Variants of a nanobody against UPF0235 protein VR64_06845

Target, UPF0235 protein VR64_06845 from Desulfobacterales: MFETQFTSDGVTFWVLVQPRASKKEIVGLHQDALKIKLTAPPVEGAANKQCIEVLADALERPKTTLTIIAGLTNRRKQVLVQARHGTMAAAEKEAVRQRLEYMAHPKK

Starting nanobody binder, numbered sequentially along the chain: QLQLVESGGGLVQAGGSMRLSCAASRNIQWSVVGWHRQAPGKQRELVAKIFSSNIDYADSVKGRFTISRDNTKNTVYLQMNSLKVEDTAVYYCAAGVLPDTAKYWGQGTQVTVSS

The two are predicted to dock like this:
């Protein structure tokens, strides 16, 4: 089951990163995480940077509002989405959650 | 801000083929992009959509229409084959994230299929 959480800081969710893929792809749900294929090599900085770039584009948000907060060297990573300024409102949290749910289940 | 511009519509005989293009003003690789159509007196309906590697078609066009995306040109296409008079409509390109409404719409392009 795909897991998103509302926190005081924003919305968190898990991703599973597959590096060195032939193309970038938002695959969908894998267990409780959003699986993402990346072309970047499996070195921490490169894959993390590309992961944020893909997610920010897909969420239509600035890269600066996304942070990997867990899974530093792990293919399983936790991402936090924050507001551009101040505290994320409940409606914005719900909009982010709905977008993430579609990315996890694109055939709905 | 995203701008979408459709092109490629016109008059075609039944049984013929036509390719529509939807040029986007920026990268749409991770957007949900769809083709919709509206015939006179009818509600607008989704014809095809593409997100990442996922593609869906309306039952009425399966096997005849193909949606595709060229990310280097920020363009989505609709290849329409074996056209029927019933395919006559204004075709719109739309893009967004979800869940029920596209945020951005083109102005539409007329497709007229004559017998």
């Amino acid at each position: 089951m795909f897991e998103t959480q509302f926190t005081s800081d924003g919305v968190t969710f898990w991703v599973l990163v597959q590096p060195r893929a032939s193309k970038k792809e938002i695959v969908g749900l894998h267990q409780d995480a959003l699986k993402i294929k990346l072309t970047a090599p499996p070195v921490e900085g490169a894959a993390n940077k590309q992961c944020i770039e893909v997610l920010a584009d897909a969420l239509e948000r600035p890269k600066t509002t996304l942070t990997i907060i867990a899974g530093l060297t792990n293919r399983r990573k936790q991402v936090l989405v924050q507001a551009r300024h101040g505290t994320m409102a409940a409606a914005e949290k719900e909009a982010v959650r709905q977008r993430l749910e579609y990315m996890a289940h694109p055939k709905k | 801000q995203l701008q979408l511009v459709e092109s490629g519509g016109g008059l075609v005989q039944a049984g013929g083929s036509m390719r529509l293009s939807c040029a986007a003003s920026r990268n749409i690789q991770w957007s949900v992009v769809g083709w919709h159509r509206q015939a006179p007196g009818k509600q607008r309906e989704l014809v095809a959509k593409i997100f990442s590697s996922n593609i869906d078609y309306a039952d009425s066009v399966k096997g005849r229409f193909t949606i595709s995306r060229d990310n280097t040109k920020n363009t989505v296409y609709l290849q329409m084959n074996s056209l029927k008079v019933e395919d006559t409509a204004v075709y719109y390109c739309a893009a967004g994230v979800l869940p029920d409404t596209a945020k951005y719409w083109g102005q539409g392009t007329q497709v007229t299929v004559s017998s």

All structures and effects on binding reported here were computed rather than measured.

Design 1. Following the swap of binder lysine 49 to leucine in CDR2, the complex showed impaired predicted binding. Lys49 had only grazed target Tyr102, Pro106 and Lys108, and the variant could not be placed reliably. Such light contacts did not explain the loss.

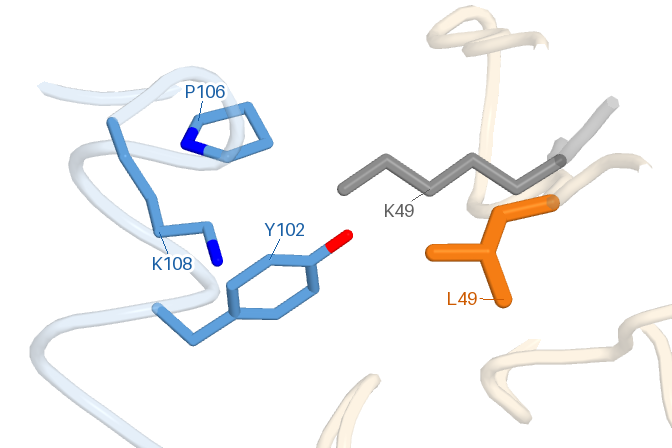
Lysine 49 (gray) to leucine (orange), with target Tyr102, Pro106 and Lys108 (blue). Dashes in these pictures mark polar contacts in a single prediction; a bond that most other predictions lack is treated as absent in the text.

Design 2. The predicted affinity of the lysine 49 to methionine variant, set against the working design (the best so far, here the start), came out behind. Its position on the target was uncertain. Both replacements at 49 removed a positive charge, which may have mattered.

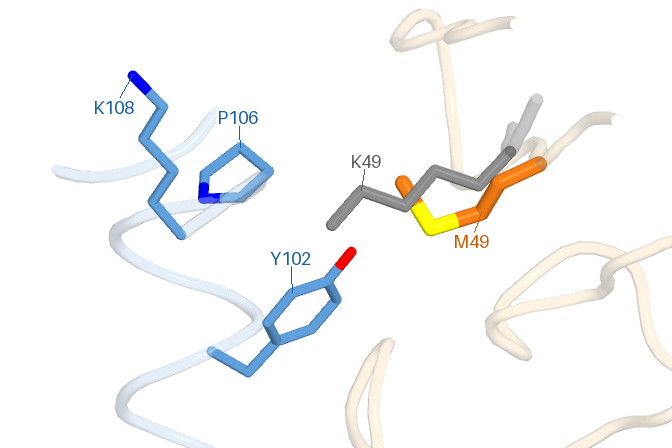
Lysine 49 to methionine, with target Tyr102, Pro106 and Lys108.

Design 3. The variant with phenylalanine 51 to aspartate (CDR2) and proline 99 to leucine (CDR3) was predicted to bind less tightly than the working design. Phe51 had rested against target Ile26, Tyr102, Met103 and Pro106, while binder Pro99 had no steady partner. No dependable complex emerged, perhaps because a carboxylate suited that largely nonpolar patch poorly.

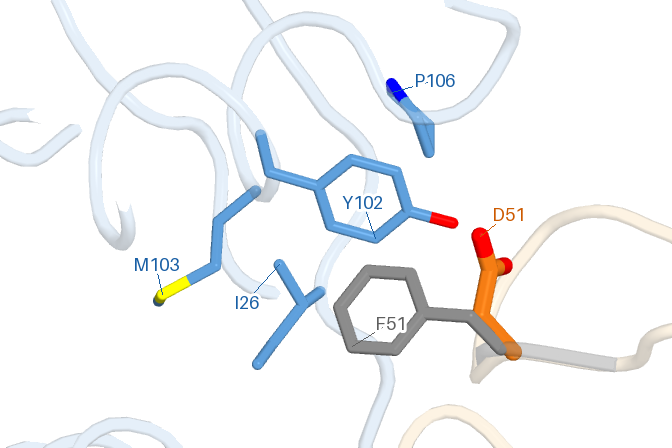
Phenylalanine 51 to aspartate, overlaid on the earlier pose, with target Ile26, Tyr102, Met103 and Pro106.

Design 4. Computed affinity after swapping phenylalanine 51 to leucine stood below that of the working design, and the binding mode was unresolved. Leucine kept the nonpolar character, suggesting that the ring's size or shape also counted.

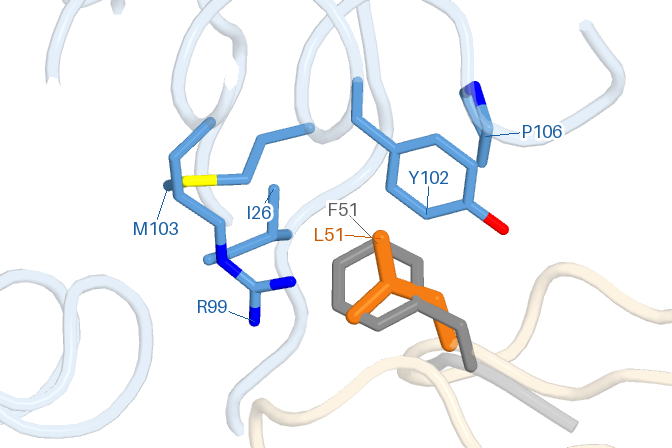
Phenylalanine 51 to leucine, with target Ile26, Tyr102, Met103 and Pro106.

Design 5. Following tryptophan 30 to isoleucine (CDR1) and leucine 98 to threonine (CDR3), modelled binding was impaired. Trp30 had lain between target Lys24 to Ile26 and the helical Val54, Asp57 and Ala58, and Leu98 against target Tyr102. The smaller replacements may have covered less surface, although neither could be located with confidence.

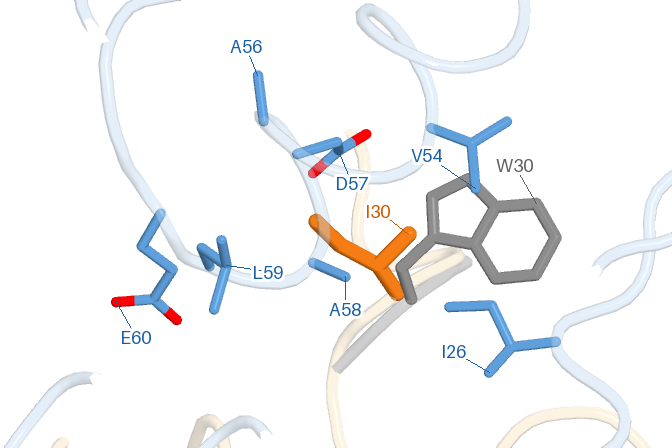
Tryptophan 30 to isoleucine, overlaid on the earlier pose, with target Ile26, Val54, Asp57 and Ala58.

Design 6. With serine 52 to proline and serine 53 to aspartate, both in CDR2, expected affinity came out behind the working design's. The serines had hydrogen-bonded to the target's Ile26 backbone and Glu25, respectively. The variant had no settled placement; plausibly, proline lacked a needed donor or aspartate repelled the glutamate.

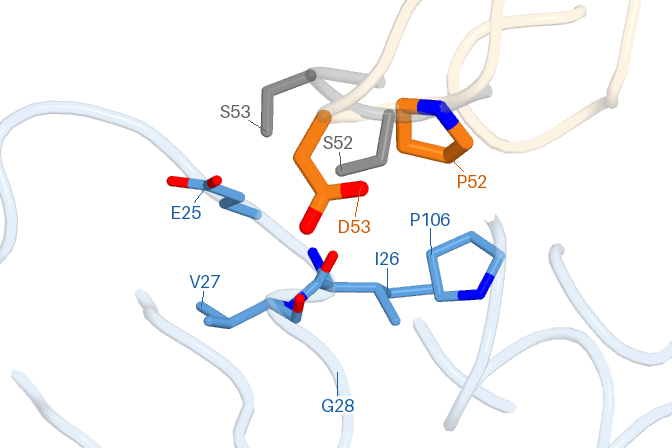
Serine 52 to proline and serine 53 to aspartate, overlaid on the earlier pose, with target Glu25 and Ile26.

Design 7. The variant with tryptophan 30 to phenylalanine and asparagine 54 to histidine (CDR2) was predicted to bind far more tightly than the working design. Phe30 kept the tryptophan's partners, and its backbone gained a hydrogen bond to target Arg99. His54 stayed against target Pro106 and added hydrogen bonds to the strand backbone at Ile26 and Val27, while binder Ser53 settled against target Glu25. Firmer anchoring to that strand may have helped, but neither swap was tested alone. Both were carried forward.

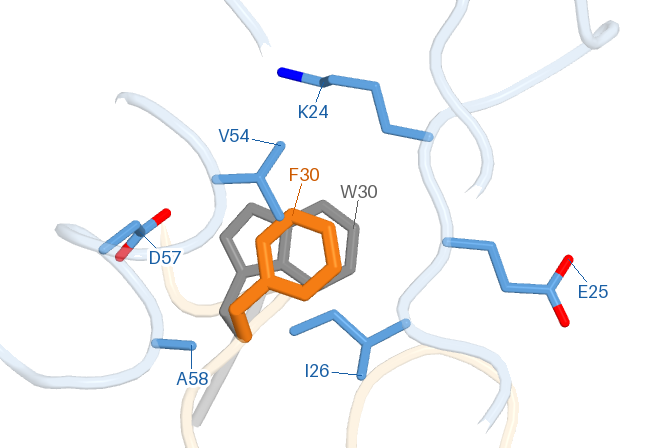
Tryptophan 30 to phenylalanine, with target Lys24 to Ile26, Val54, Asp57 and Ala58.

Design 8. Predicted affinity after asparagine 27 to tyrosine (CDR1) and histidine 54 to tyrosine stood far below that of the new working design. Asn27 had merely brushed target Asp57, whereas His54 had bonded to the target strand. A longer tyrosine might not have reproduced those bonds, though the modelled complex was too uncertain to tell.

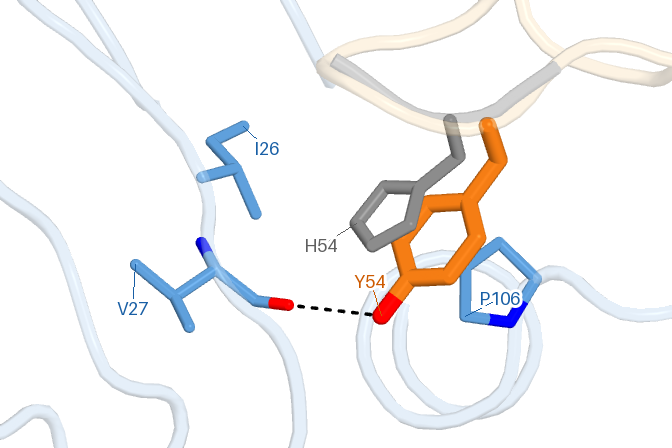
Histidine 54 to tyrosine, with target Ile26, Val27 and Pro106.

Design 9. Following serine 31 to leucine in CDR1, the complex showed improved predicted binding. Ser31 had scarcely reached target Glu60 and Arg99; Leu31 lay against Glu60, presumably along its nonpolar stem. Binder Tyr104 also gained packing and a hydrogen bond with this loop glutamate, while binder Val97 lost contact with it. The swap was kept.

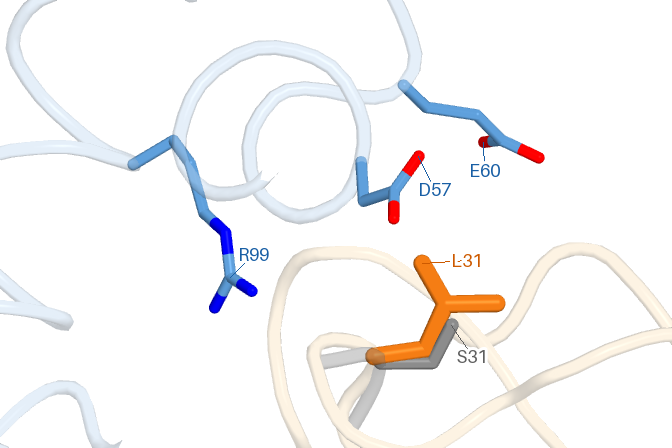
Serine 31 to leucine, with target Asp57, Glu60 and Arg99.

Design 10. With phenylalanine 30 to tyrosine and serine 52 to glycine, computed affinity came out far behind the working design's. Tyr30 kept the helical contacts but lost target Lys24 and Glu25, and Gly52 gave up the hold on target Ile26. Binder Phe51 and Ser53 also parted from target Ile26 and Glu25, respectively, suggesting a general loosening along the strand.

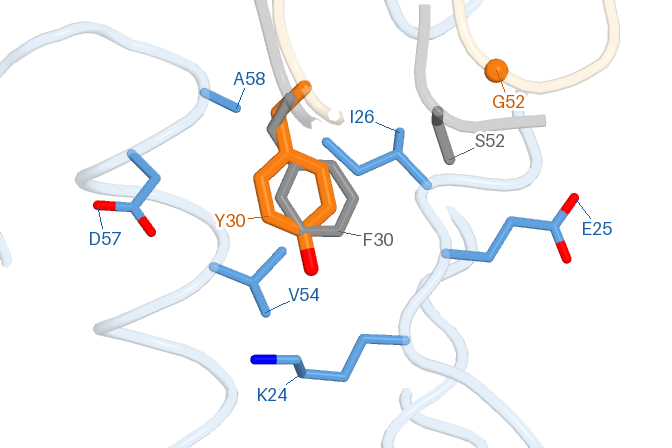
Phenylalanine 30 to tyrosine and serine 52 to glycine, with target Lys24 to Ile26, Val54, Asp57 and Ala58.

Design 11. The variant with phenylalanine 51 to leucine and serine 53 to asparagine was expected to bind far less tightly than the working design. It had no trustworthy bound arrangement. Leucine at 51 had already been unfavorable alone, and asparagine may also have disturbed the serine's close fit to target Glu25.

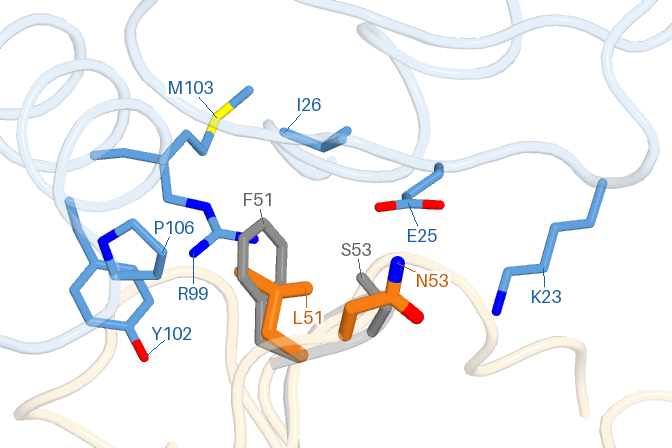
Phenylalanine 51 to leucine and serine 53 to asparagine, overlaid on the earlier pose, with target Glu25, Ile26 and Tyr102.

Design 12. Modelled affinity after isoleucine 28 to valine (CDR1) and valine 97 to tryptophan (CDR3) stood above that of the working design. Binder position 28 had no lasting contact before or after. Trp97 kept valine's packing and backbone hydrogen bond with target Arg99, reached target Leu59, Ala95 and Val96, and hydrogen-bonded to Glu60; binder Phe30 lost touch with target Asp57. The large indole plausibly helped by bridging the helices, although its effect was not isolated. Both swaps were retained.

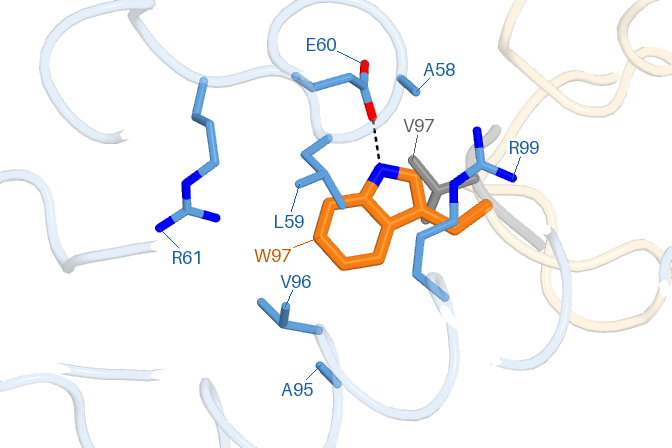
Valine 97 to tryptophan, with target Leu59, Glu60, Ala95, Val96 and Arg99.

Design 13. Following arginine 26 to glutamine (CDR1) and serine 53 to tyrosine, predicted binding was greatly impaired, with no clear docking position. Neutral glutamine could not replace the arginine's salt bridge to target Glu60, and tyrosine may have crowded target Glu25.

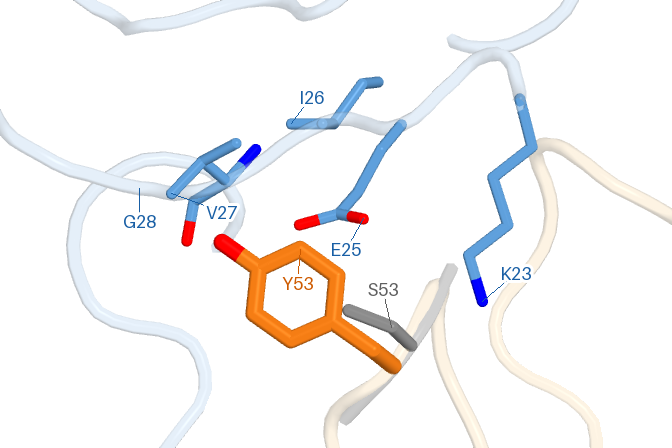
Serine 53 to tyrosine, overlaid on the earlier pose, with target Lys23, Glu25 and Ile26.

Design 14. With leucine 31 to arginine and phenylalanine 51 to tryptophan, expected affinity came out far behind the working design's. Arg31 formed salt bridges with target Asp57 and Glu60, and Trp51 kept the phenylalanine's partners. However, binder Arg26 lost its own bridge to Glu60, and target Ile26 lost its packing with binder Ser52 and its backbone bond to His54. The larger side chains may have displaced useful neighbors.

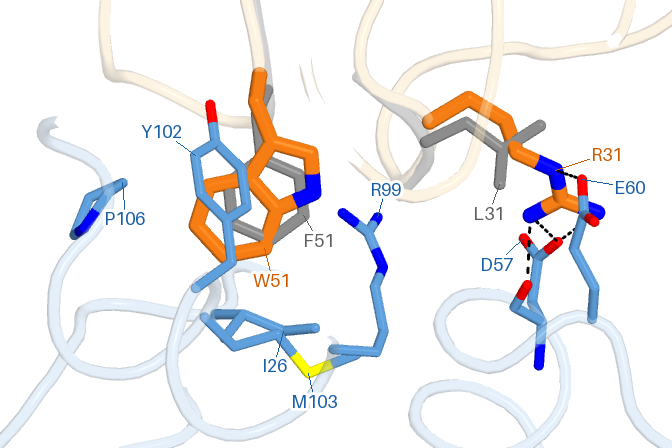
Leucine 31 to arginine and phenylalanine 51 to tryptophan, with target Ile26, Asp57, Glu60 and Tyr102.

Design 15. The valine 32 to isoleucine variant (CDR1) was predicted to bind far less tightly than the working design. Ile32 still met target Tyr102, but binder Leu98 shifted from that ring to target Gln98. Binder Ser52 lost packing with target Ile26, while Trp97 gained it with target Glu60. Crowding was possible, but these shifts did not clearly explain so large a loss.

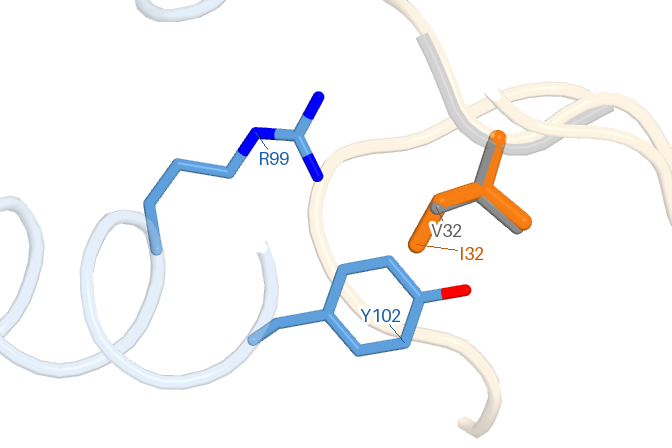
Valine 32 to isoleucine, with target Arg99 and Tyr102.

Design 16. Computed affinity after phenylalanine 51 to isoleucine and tryptophan 97 to aspartate stood far below that of the working design. The variant could not be positioned convincingly. Losing both aromatic rings probably sacrificed broad packing, and aspartate may have been repelled by target Glu60.

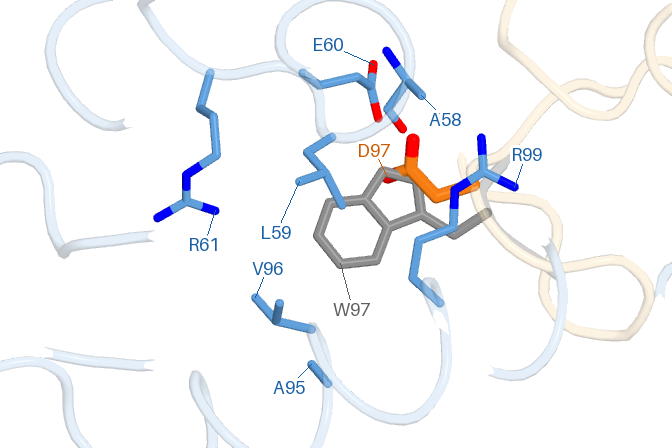
Tryptophan 97 to aspartate, overlaid on the earlier pose, with target Leu59, Glu60, Val96 and Arg99.

Design 17. Following serine 52 to tyrosine and serine 53 to tyrosine, modelled binding was greatly impaired and the bound geometry was left in doubt. The serines had fitted closely against target Ile26 and Glu25, where bulky rings probably could not preserve their hydrogen bonds.

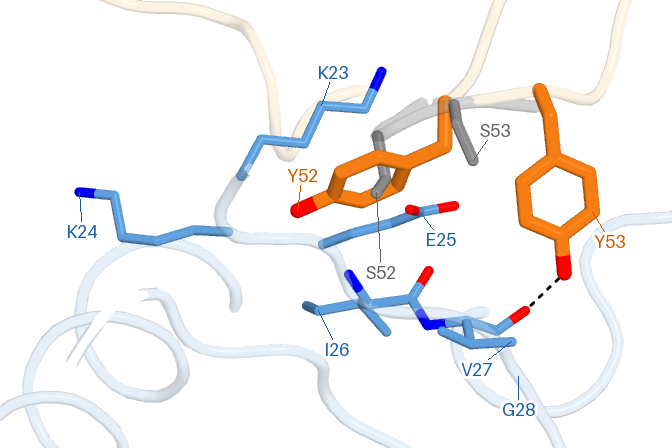
Serines 52 and 53 to tyrosine, with target Lys23 to Gly28.

Design 18. With valine 32 to phenylalanine and serine 53 to tyrosine, predicted affinity came out far behind the working design's. No reliable interface was obtained. Added bulk beside target Tyr102, Glu25 or both may have kept the surfaces apart.

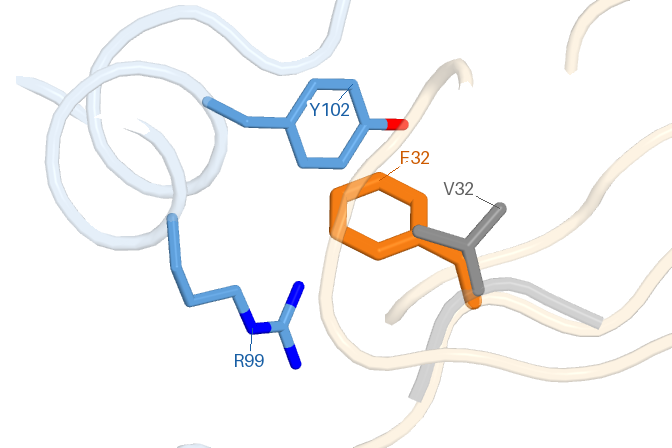
Valine 32 to phenylalanine, overlaid on the earlier pose, with target Arg99 and Tyr102.

Design 19. The serine 52 to threonine variant was expected to bind less tightly than the working design. Thr52 kept the packing and hydrogen bond with target Ile26. Binder Phe30 regained target Asp57, but binder Gln29 lost its hydrogen bond to the target's Lys24 backbone, suggesting that the added methyl group nudged CDR1.

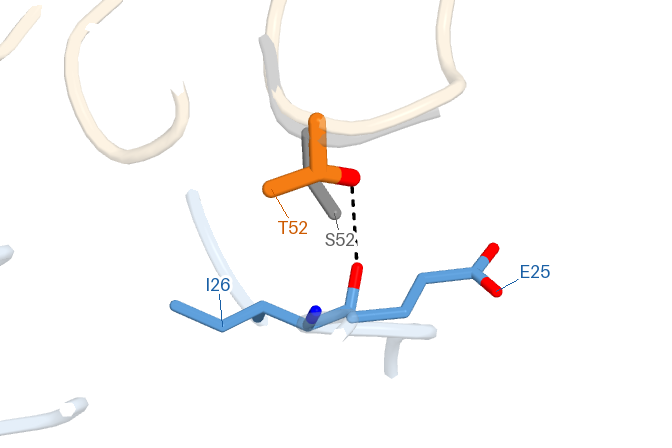
Serine 52 to threonine, with target Glu25 and Ile26.

Design 12 was the best overall, with predicted binding far stronger than that of the start. It carried Val28, Phe30, Leu31, His54 and Trp97 in the following sequence: QLQLVESGGGLVQAGGSMRLSCAASRNVQFLVVGWHRQAPGKQRELVAKIFSSHIDYADSVKGRFTISRDNTKNTVYLQMNSLKVEDTAVYYCAAGWLPDTAKYWGQGTQVTVSS

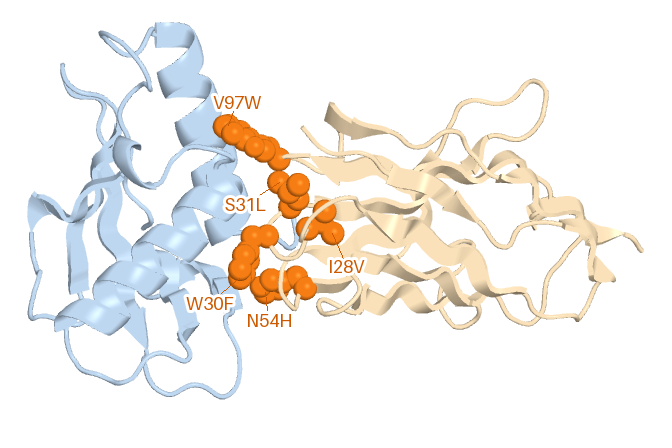
The final complex, with the target pale blue, the binder pale orange and side chains differing from the start as orange spheres.

The predictions favored a binder that combined aromatic packing with hydrogen bonds to the target's Glu25 to Val27 strand. Binder Phe30 lay between that strand and a helix, Phe51 covered the nonpolar patch around target Met103, and Trp97 spanned the helices. Small, polar Ser52 and Ser53, together with His54, supplied the strand bonds. Target Glu60 was best served by binder Arg26, Leu31 and Tyr104, offering charge, nonpolar surface and a donor, and target Tyr102 by the aliphatic Val32 and Leu98. Single swaps argued against enlarging binder position 32 or 52, removing the ring at 51, or making Lys49 nonpolar. Paired swaps argued, less directly, against bulk at 53, tyrosine at 30 or 54, and acidic side chains at 51, 53 or 97.